A phenylalanine on the face of a β-sheet is the landmark of this site on the double-stranded RNA-binding (DRBM) domain of ribonuclease 3 from Buchnera aphidicola subsp. Schizaphis graminum. Its strand continues through a mostly hydrophobic stretch into a loop, and a nearby helix presents an arginine. Every structure and binding effect described here comes from computational prediction, and none has been measured.

Target sequence: DPKTRLQEYLQSKHLSLPSYFIVEVYGEAHNQLFTIHCEVSTLSTSFIGKGTSRRKAEQDAARKALIKLGV

Starting minibinder, 76 residues: GDEERRRDHLRLTRRLRREYRAAVRRRDQDGVTDAAIELNRALRRIAGRPGFEALYRRARGQIAQLVRRAKRADAQ

The starting design meets the target with its second and third helices. On helix 2, Thr33 rests against target Arg54 and Ile37 against target Ile22, while Asn40 and Arg44 form hydrogen bonds to the target backbone. On helix 3, Val67 touches target Val23, and Ala70, Lys71 and Asp74 gather around the landmark, target Phe21. Each variant is made from the best design so far, called the incumbent, and is compared with it.

With Asn40→Phe, in helix 2, the modelled interface improves greatly. The asparagine touches target Val25 and hydrogen-bonds to its backbone. The phenylalanine gives up that bond but lies along target Ile22, Val23, Glu24 and Val25, and a salt bridge appears between binder Arg60 and target Glu24. Covering this largely nonpolar stretch is probably worth more than a hydrogen bond for which water competes. This variant becomes the incumbent.

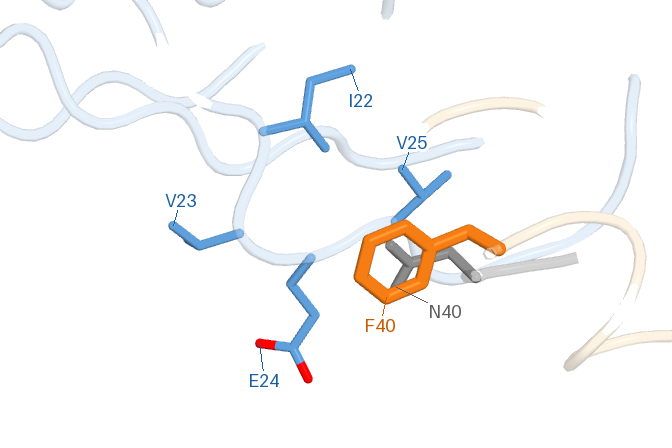
Asn40→Phe, with the old side chain in gray, the new one in orange, and target Ile22, Val23, Glu24 and Val25 in blue. The close-ups each come from a single predicted structure, whose polar contacts are dashed; the discussion ignores those that don't recur across predictions.

Combining Thr33→Ala in helix 2 with Lys71→Arg in helix 3 is computed to be favorable. Alanine keeps the threonine's contact with target Arg54. Arginine, like lysine, touches target Phe21, hydrogen-bonds to His37 and forms a salt bridge with Glu39, although it loses the close packing against the latter two. Elsewhere, binder Asp30 gains a salt bridge with target Arg54, and binder Arg44 settles against target Gly27. The smaller residue at 33 may let helix 2 seat better, but neither mutation can be credited separately. Both are carried forward.

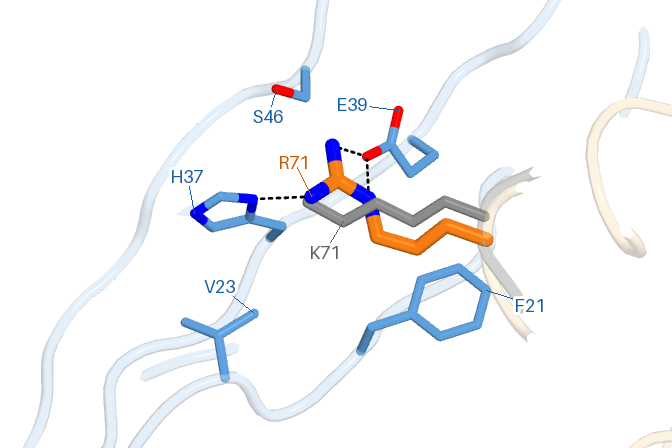
Lys71→Arg among target Phe21, Val23, His37, Glu39 and Ser46.

Ala33→Ile sends computed binding sharply down. The binder adopts a different pose, in which residue 33 meets target Lys50 in place of Arg54. A bulky, β-branched side chain apparently cannot fit where the alanine's methyl group sits, so the incumbent keeps Ala33.

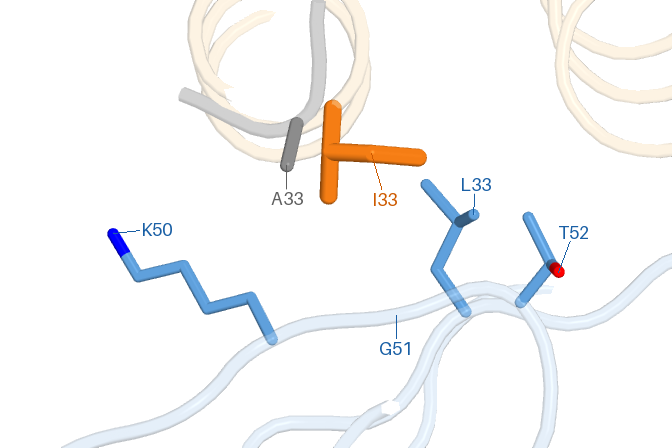
Ala33→Ile near target Leu33, Lys50, Gly51 and Thr52, with the incumbent superposed on the variant.

On making Arg71→Ile in helix 3, the modelled interaction gets stronger. The hydrogen bond to target His37 and the salt bridge with target Glu39 disappear, and the isoleucine simply rests against Phe21 and Glu39. A plausible reading is that polar bonds at a protein surface repay little of the cost of desolvating and ordering a long side chain, whereas a compact hydrocarbon suits the neighboring aromatic ring. Ile71 joins the incumbent.

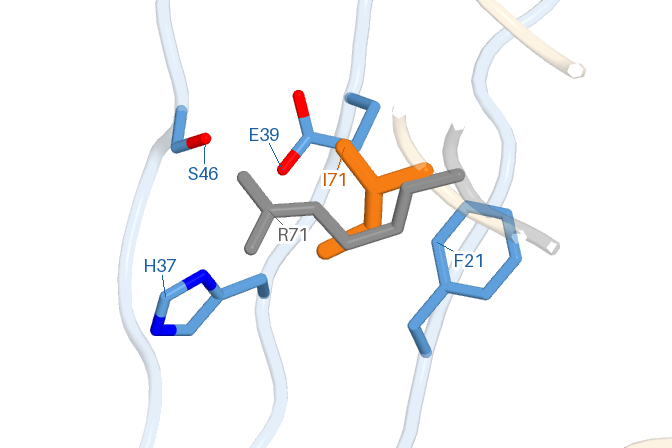
Arg71→Ile beside target Phe21, His37, Glu39 and Ser46.

Arg44→Asn, in helix 2, is computed to be highly unfavorable. The arginine lies against Gly27 in the target's loop and hydrogen-bonds to its backbone. With asparagine, the binder cannot be placed reliably, so its new contacts are unknown. Asparagine can also donate hydrogen bonds, but it is probably too short to reach the loop, and Arg44 stays.

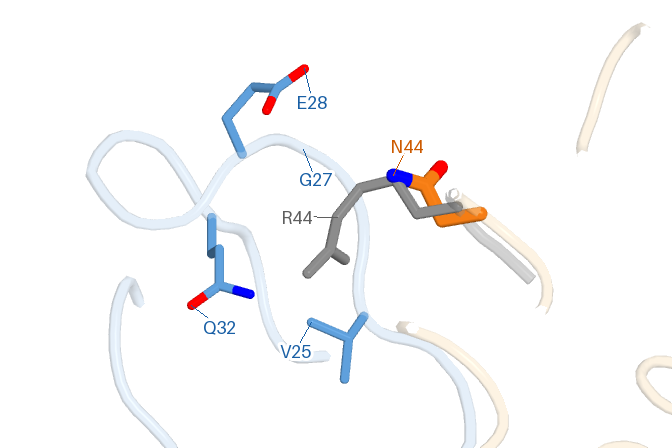
Arg44→Asn, overlaid on the incumbent's pose, with target Val25, Gly27, Glu28 and Gln32.

Under Ala33→Tyr, the modelled interface deteriorates severely. The alanine's contact with target Arg54 gives way to a complex of uncertain geometry. Tyrosine often stacks well against arginine, but it needs room to do so, and this position seems to offer too little. The mutation is dropped.

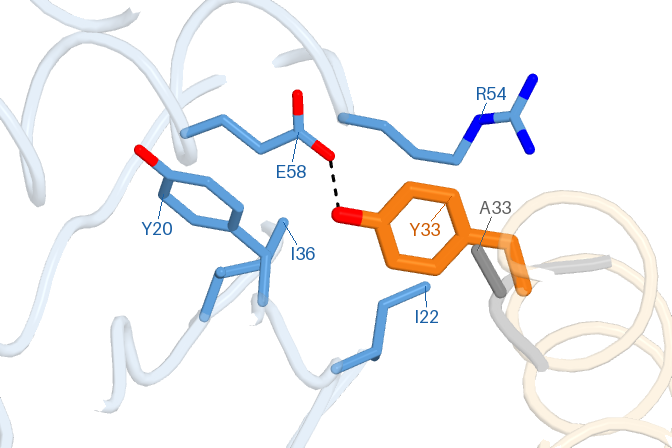
Ala33→Tyr amid target Tyr20, Ile22, Ile36, Arg54 and Glu58.

One turn along helix 2, Ala36→Ile makes the modelled interaction much weaker. Ala36 touches target Ile22, and no dependable arrangement emerges for the variant. Although isoleucine matches that neighbor in chemistry, its bulk may push the helix off the strand. The incumbent is unchanged.

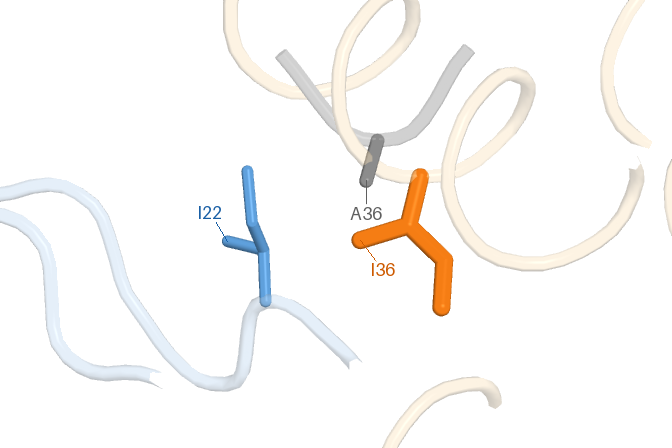
Ala36→Ile opposite target Ile22.

For Ala33→Asp, computed binding goes down by a large margin. The aspartate retains the contact with target Arg54, adds a salt bridge to it and also touches target Ile22. However, its carboxylate comes close to the like charge of target Glu58. That repulsion, with the cost of stripping water from a charge in a tight space, probably outweighs the new bridge, which is why an ion pair must be judged with its surroundings. Alanine is retained.

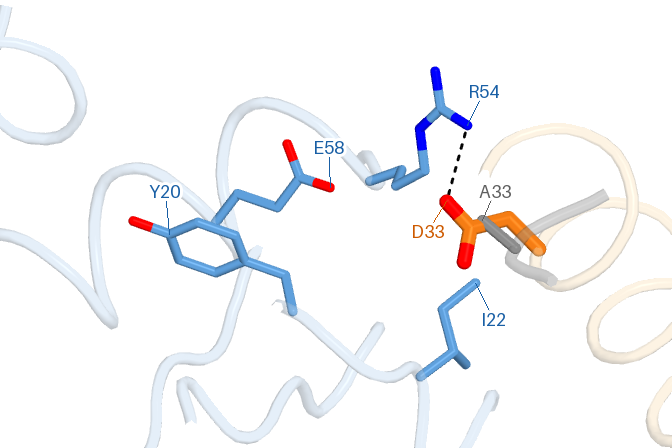
Ala33→Asp with target Tyr20, Ile22, Arg54 and Glu58.

Arg44→Phe causes the modelled interface to deteriorate greatly. A phenyl ring cannot reproduce the arginine's hydrogen bond to the backbone of target Gly27, and the variant has no well-defined position on the target. The aromatic side chain that suits the strand at binder position 40 appears to be a poor match for the loop one helical turn away, and it is not kept.

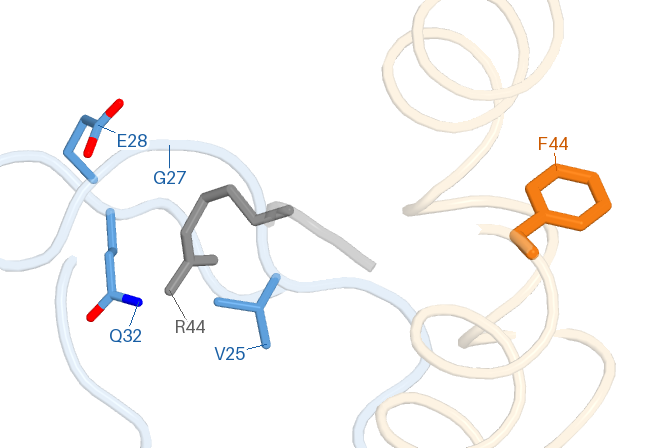
Arg44→Phe, placed in the incumbent's pose, near target Val25, Gly27, Glu28 and Gln32.

Together, the helix 2 mutations Asp30→Gly and Arg44→Met are computed to be unfavorable. Glycine loses the salt bridge with target Arg54 and only grazes that residue. Methionine loses the backbone hydrogen bond and just brushes target Val25 and Gly27. The penalty is smaller than for asparagine or phenylalanine at 44, perhaps because methionine preserves some of arginine's long, flexible shape. It cannot be divided between the two mutations, and neither is adopted.

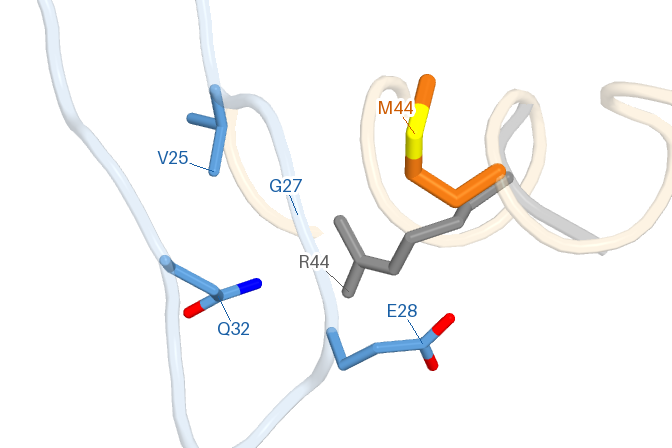
Arg44→Met alongside target Val25, Gly27, Glu28 and Gln32.

When Phe40→Leu in helix 2 accompanies Val67→Pro in helix 3, the modelled interaction gets far weaker. In the incumbent, Phe40 covers the target strand from Ile22 to Val25, while Val67 makes only glancing contact with target Phe21, Ile22 and Val23. The variant's placement is unresolved. Leucine offers less surface than the ring, and proline tends to break a helix, so either could be responsible. The pair is set aside.

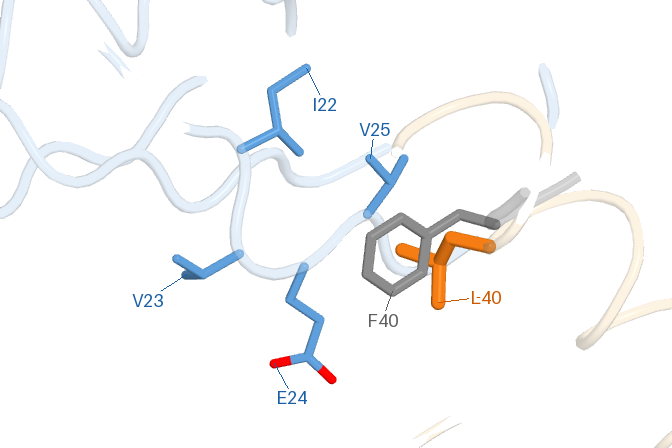
Phe40→Leu, superposed on the incumbent's pose, along target Ile22, Val23, Glu24 and Val25.

With Gln29→Met and Ile37→Phe, both in helix 2, computed binding goes down steeply. Gln29 ordinarily touches target Ser19 and hydrogen-bonds to the backbone of target Tyr20, while Ile37 nestles against target Ile22 and Phe34. No trustworthy complex is predicted for the variant. Methionine lacks the amide for that bond and phenylalanine may crowd the hydrophobic patch, but the two effects are not separated. The incumbent stands.

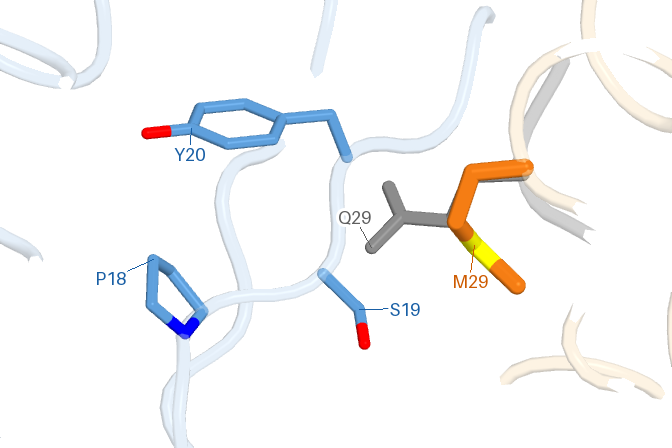
Gln29→Met, shown in the incumbent's pose, by target Pro18, Ser19 and Tyr20.

The helix 3 pair Arg60→Met and Ile71→Val is computed to be strongly unfavorable. Arg60 supplies the salt bridge with target Glu24, and Ile71 lies against target Phe21 and Glu39. How the variant would dock is unclear, but methionine has no charge to offer and valine is a carbon short of isoleucine. Either loss may matter, and neither mutation is carried forward.

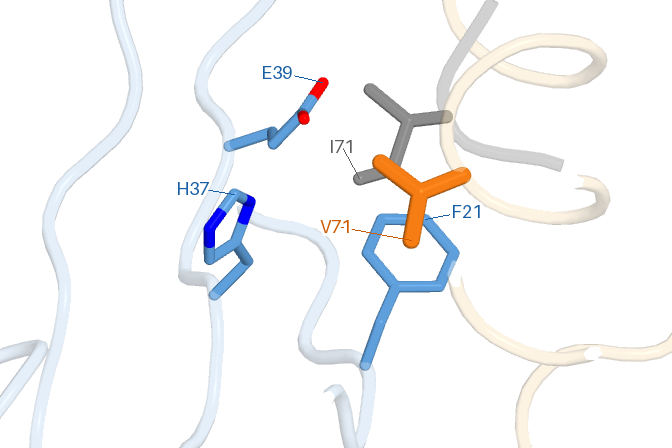
Ile71→Val next to target Phe21, His37 and Glu39.

Ala33→Gln with Ile37→Thr makes the modelled interface deteriorate sharply. The original residues meet target Arg54 and the Ile22–Phe34 patch, respectively, and their replacements cannot be located with confidence. Glutamine adds bulk where space seems scarce, while threonine would put a hydroxyl against a nonpolar surface. Both are plausible causes, and the variant is discarded.

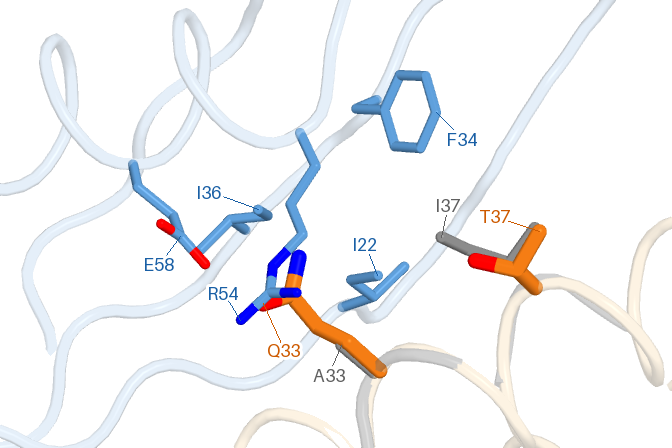
Ala33→Gln and Ile37→Thr, overlaid on the incumbent's pose, with target Ile22, Phe34, Ile36, Arg54 and Glu58.

After Asp30→Tyr, near the start of helix 2, the modelled interaction is much weaker. The salt bridge with target Arg54 is no longer possible, and the prediction does not settle on a binding mode. Because this mutation comes alone, it points to position 30 itself, although lost charge and added bulk could each contribute. Asp30 remains.

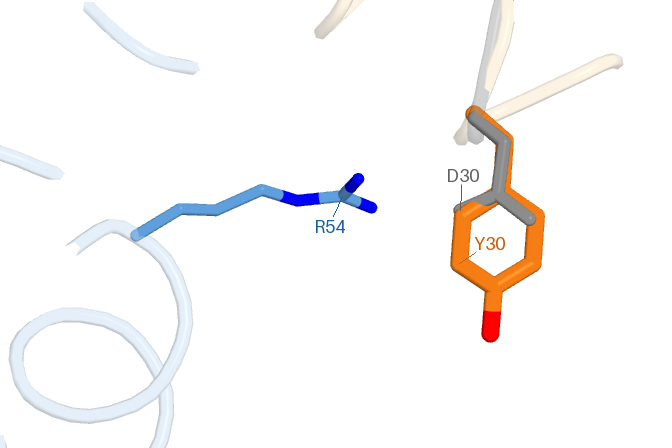
Asp30→Tyr, set in the incumbent's pose, with target Arg54.

Pairing Ala33→Tyr with Arg44→His drives computed binding far down. The incumbent's contacts at these positions, with target Arg54 and Gly27, have no reliable counterpart in the variant. Tyr33 already carries a large penalty alone, so the result says little about histidine at 44. Both mutations are left behind.

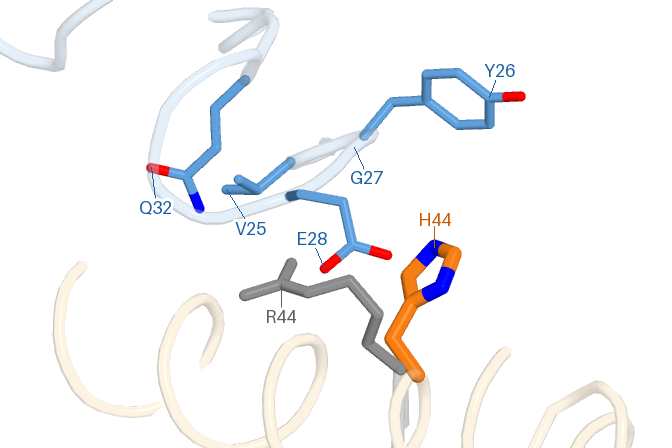
Arg44→His, superposed on the incumbent's pose, near target Val25, Tyr26, Gly27, Glu28 and Gln32.

Ala33→Arg is computed to be very unfavorable. In place of a methyl group against target Arg54, it introduces a long side chain of the same charge, and the binder's orientation becomes uncertain. Target Glu58 might in principle offer an ion pair, but crowding and repulsion probably dominate. The incumbent again keeps its alanine.

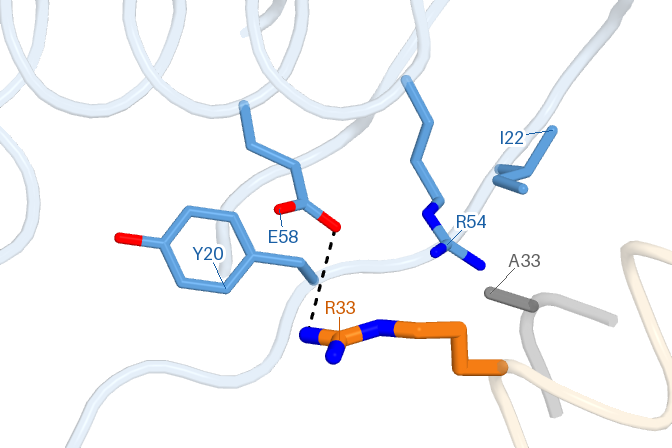
Ala33→Arg among target Tyr20, Ile22, Arg54 and Glu58.

With Ala70→Glu, in helix 3, the modelled interface deteriorates greatly. Glutamate still touches target Phe21, as alanine does, while binder Arg44 loses its packing against target Gly27. These modest changes do not fully explain so large an effect, though holding a carboxylate against a nonpolar ring is likely to be costly. Ala70 is kept.

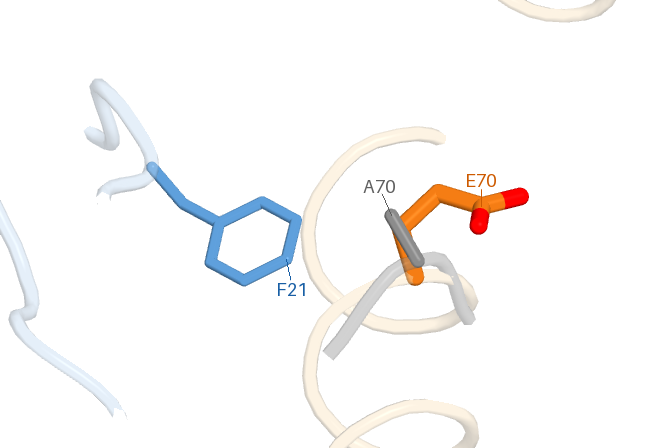
Ala70→Glu beside target Phe21.

Mutating the binder at Tyr20→Thr in helix 1 and Ala70→Trp in helix 3 leaves the modelled interaction far weaker. Both original residues lie near target Phe21, the alanine in direct contact and the tyrosine only skimming it. No clear docking geometry is found for the variant. Tryptophan may be too large for the space beside the ring, but a contribution from the lost tyrosine cannot be excluded. Neither mutation is retained.

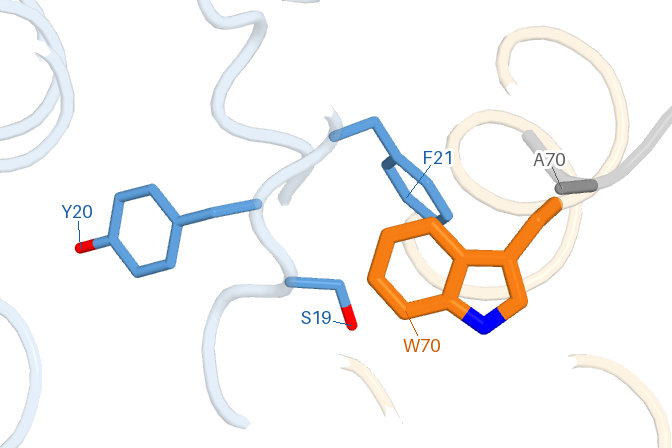
Ala70→Trp, placed in the incumbent's pose, with target Ser19, Tyr20 and Phe21.

The best design of the series carries Thr33→Ala, Asn40→Phe and Lys71→Ile. Its computed binding is far above that of the starting design, and its interface is predicted with confidence.

Final sequence: GDEERRRDHLRLTRRLRREYRAAVRRRDQDGVADAAIELFRALRRIAGRPGFEALYRRARGQIAQLVRRAIRADAQ

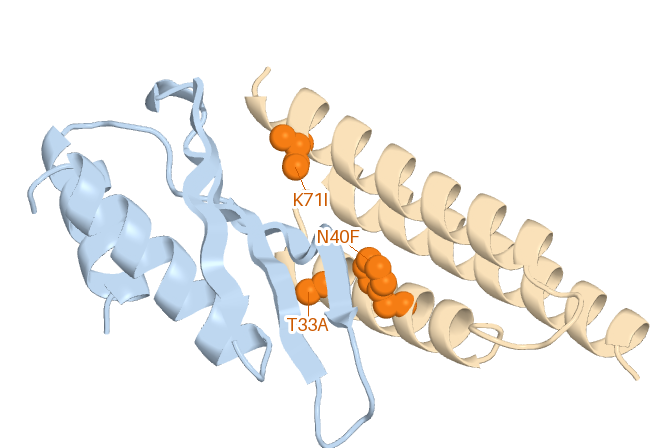
The whole final complex, with the target in pale blue, the binder in pale orange, and the side chains that differ from the start as orange spheres.

The predictions favor a binder that covers the target's strand from Phe21 to Val25 with nonpolar side chains of well-matched size. The clearest gains come from phenylalanine at binder position 40, lying along the strand, and isoleucine at 71, which is preferred beside target Phe21 even to a salt-bridging arginine. Binder Ile37 extends this surface to target Ile22 and Phe34, though it is varied only in combination with other mutations.

Around that center, the predictions favor polar residues with suitable reach and charge: arginine at binder position 44 for the backbone of target Gly27, and aspartate at 30 for target Arg54. Binder Gln29, Arg60 and Asp74 add polar links to the target's Tyr20 backbone, Glu24 and Ser19, respectively, but their individual worth is untested.

Where the helices approach the target closely, at binder positions 33, 36 and 70, the predictions favor alanine. They argue against added bulk at these positions, against a carboxylate beside target Glu58 or Phe21, and against trading the polar side chains at binder positions 30 and 44 for aromatic rings.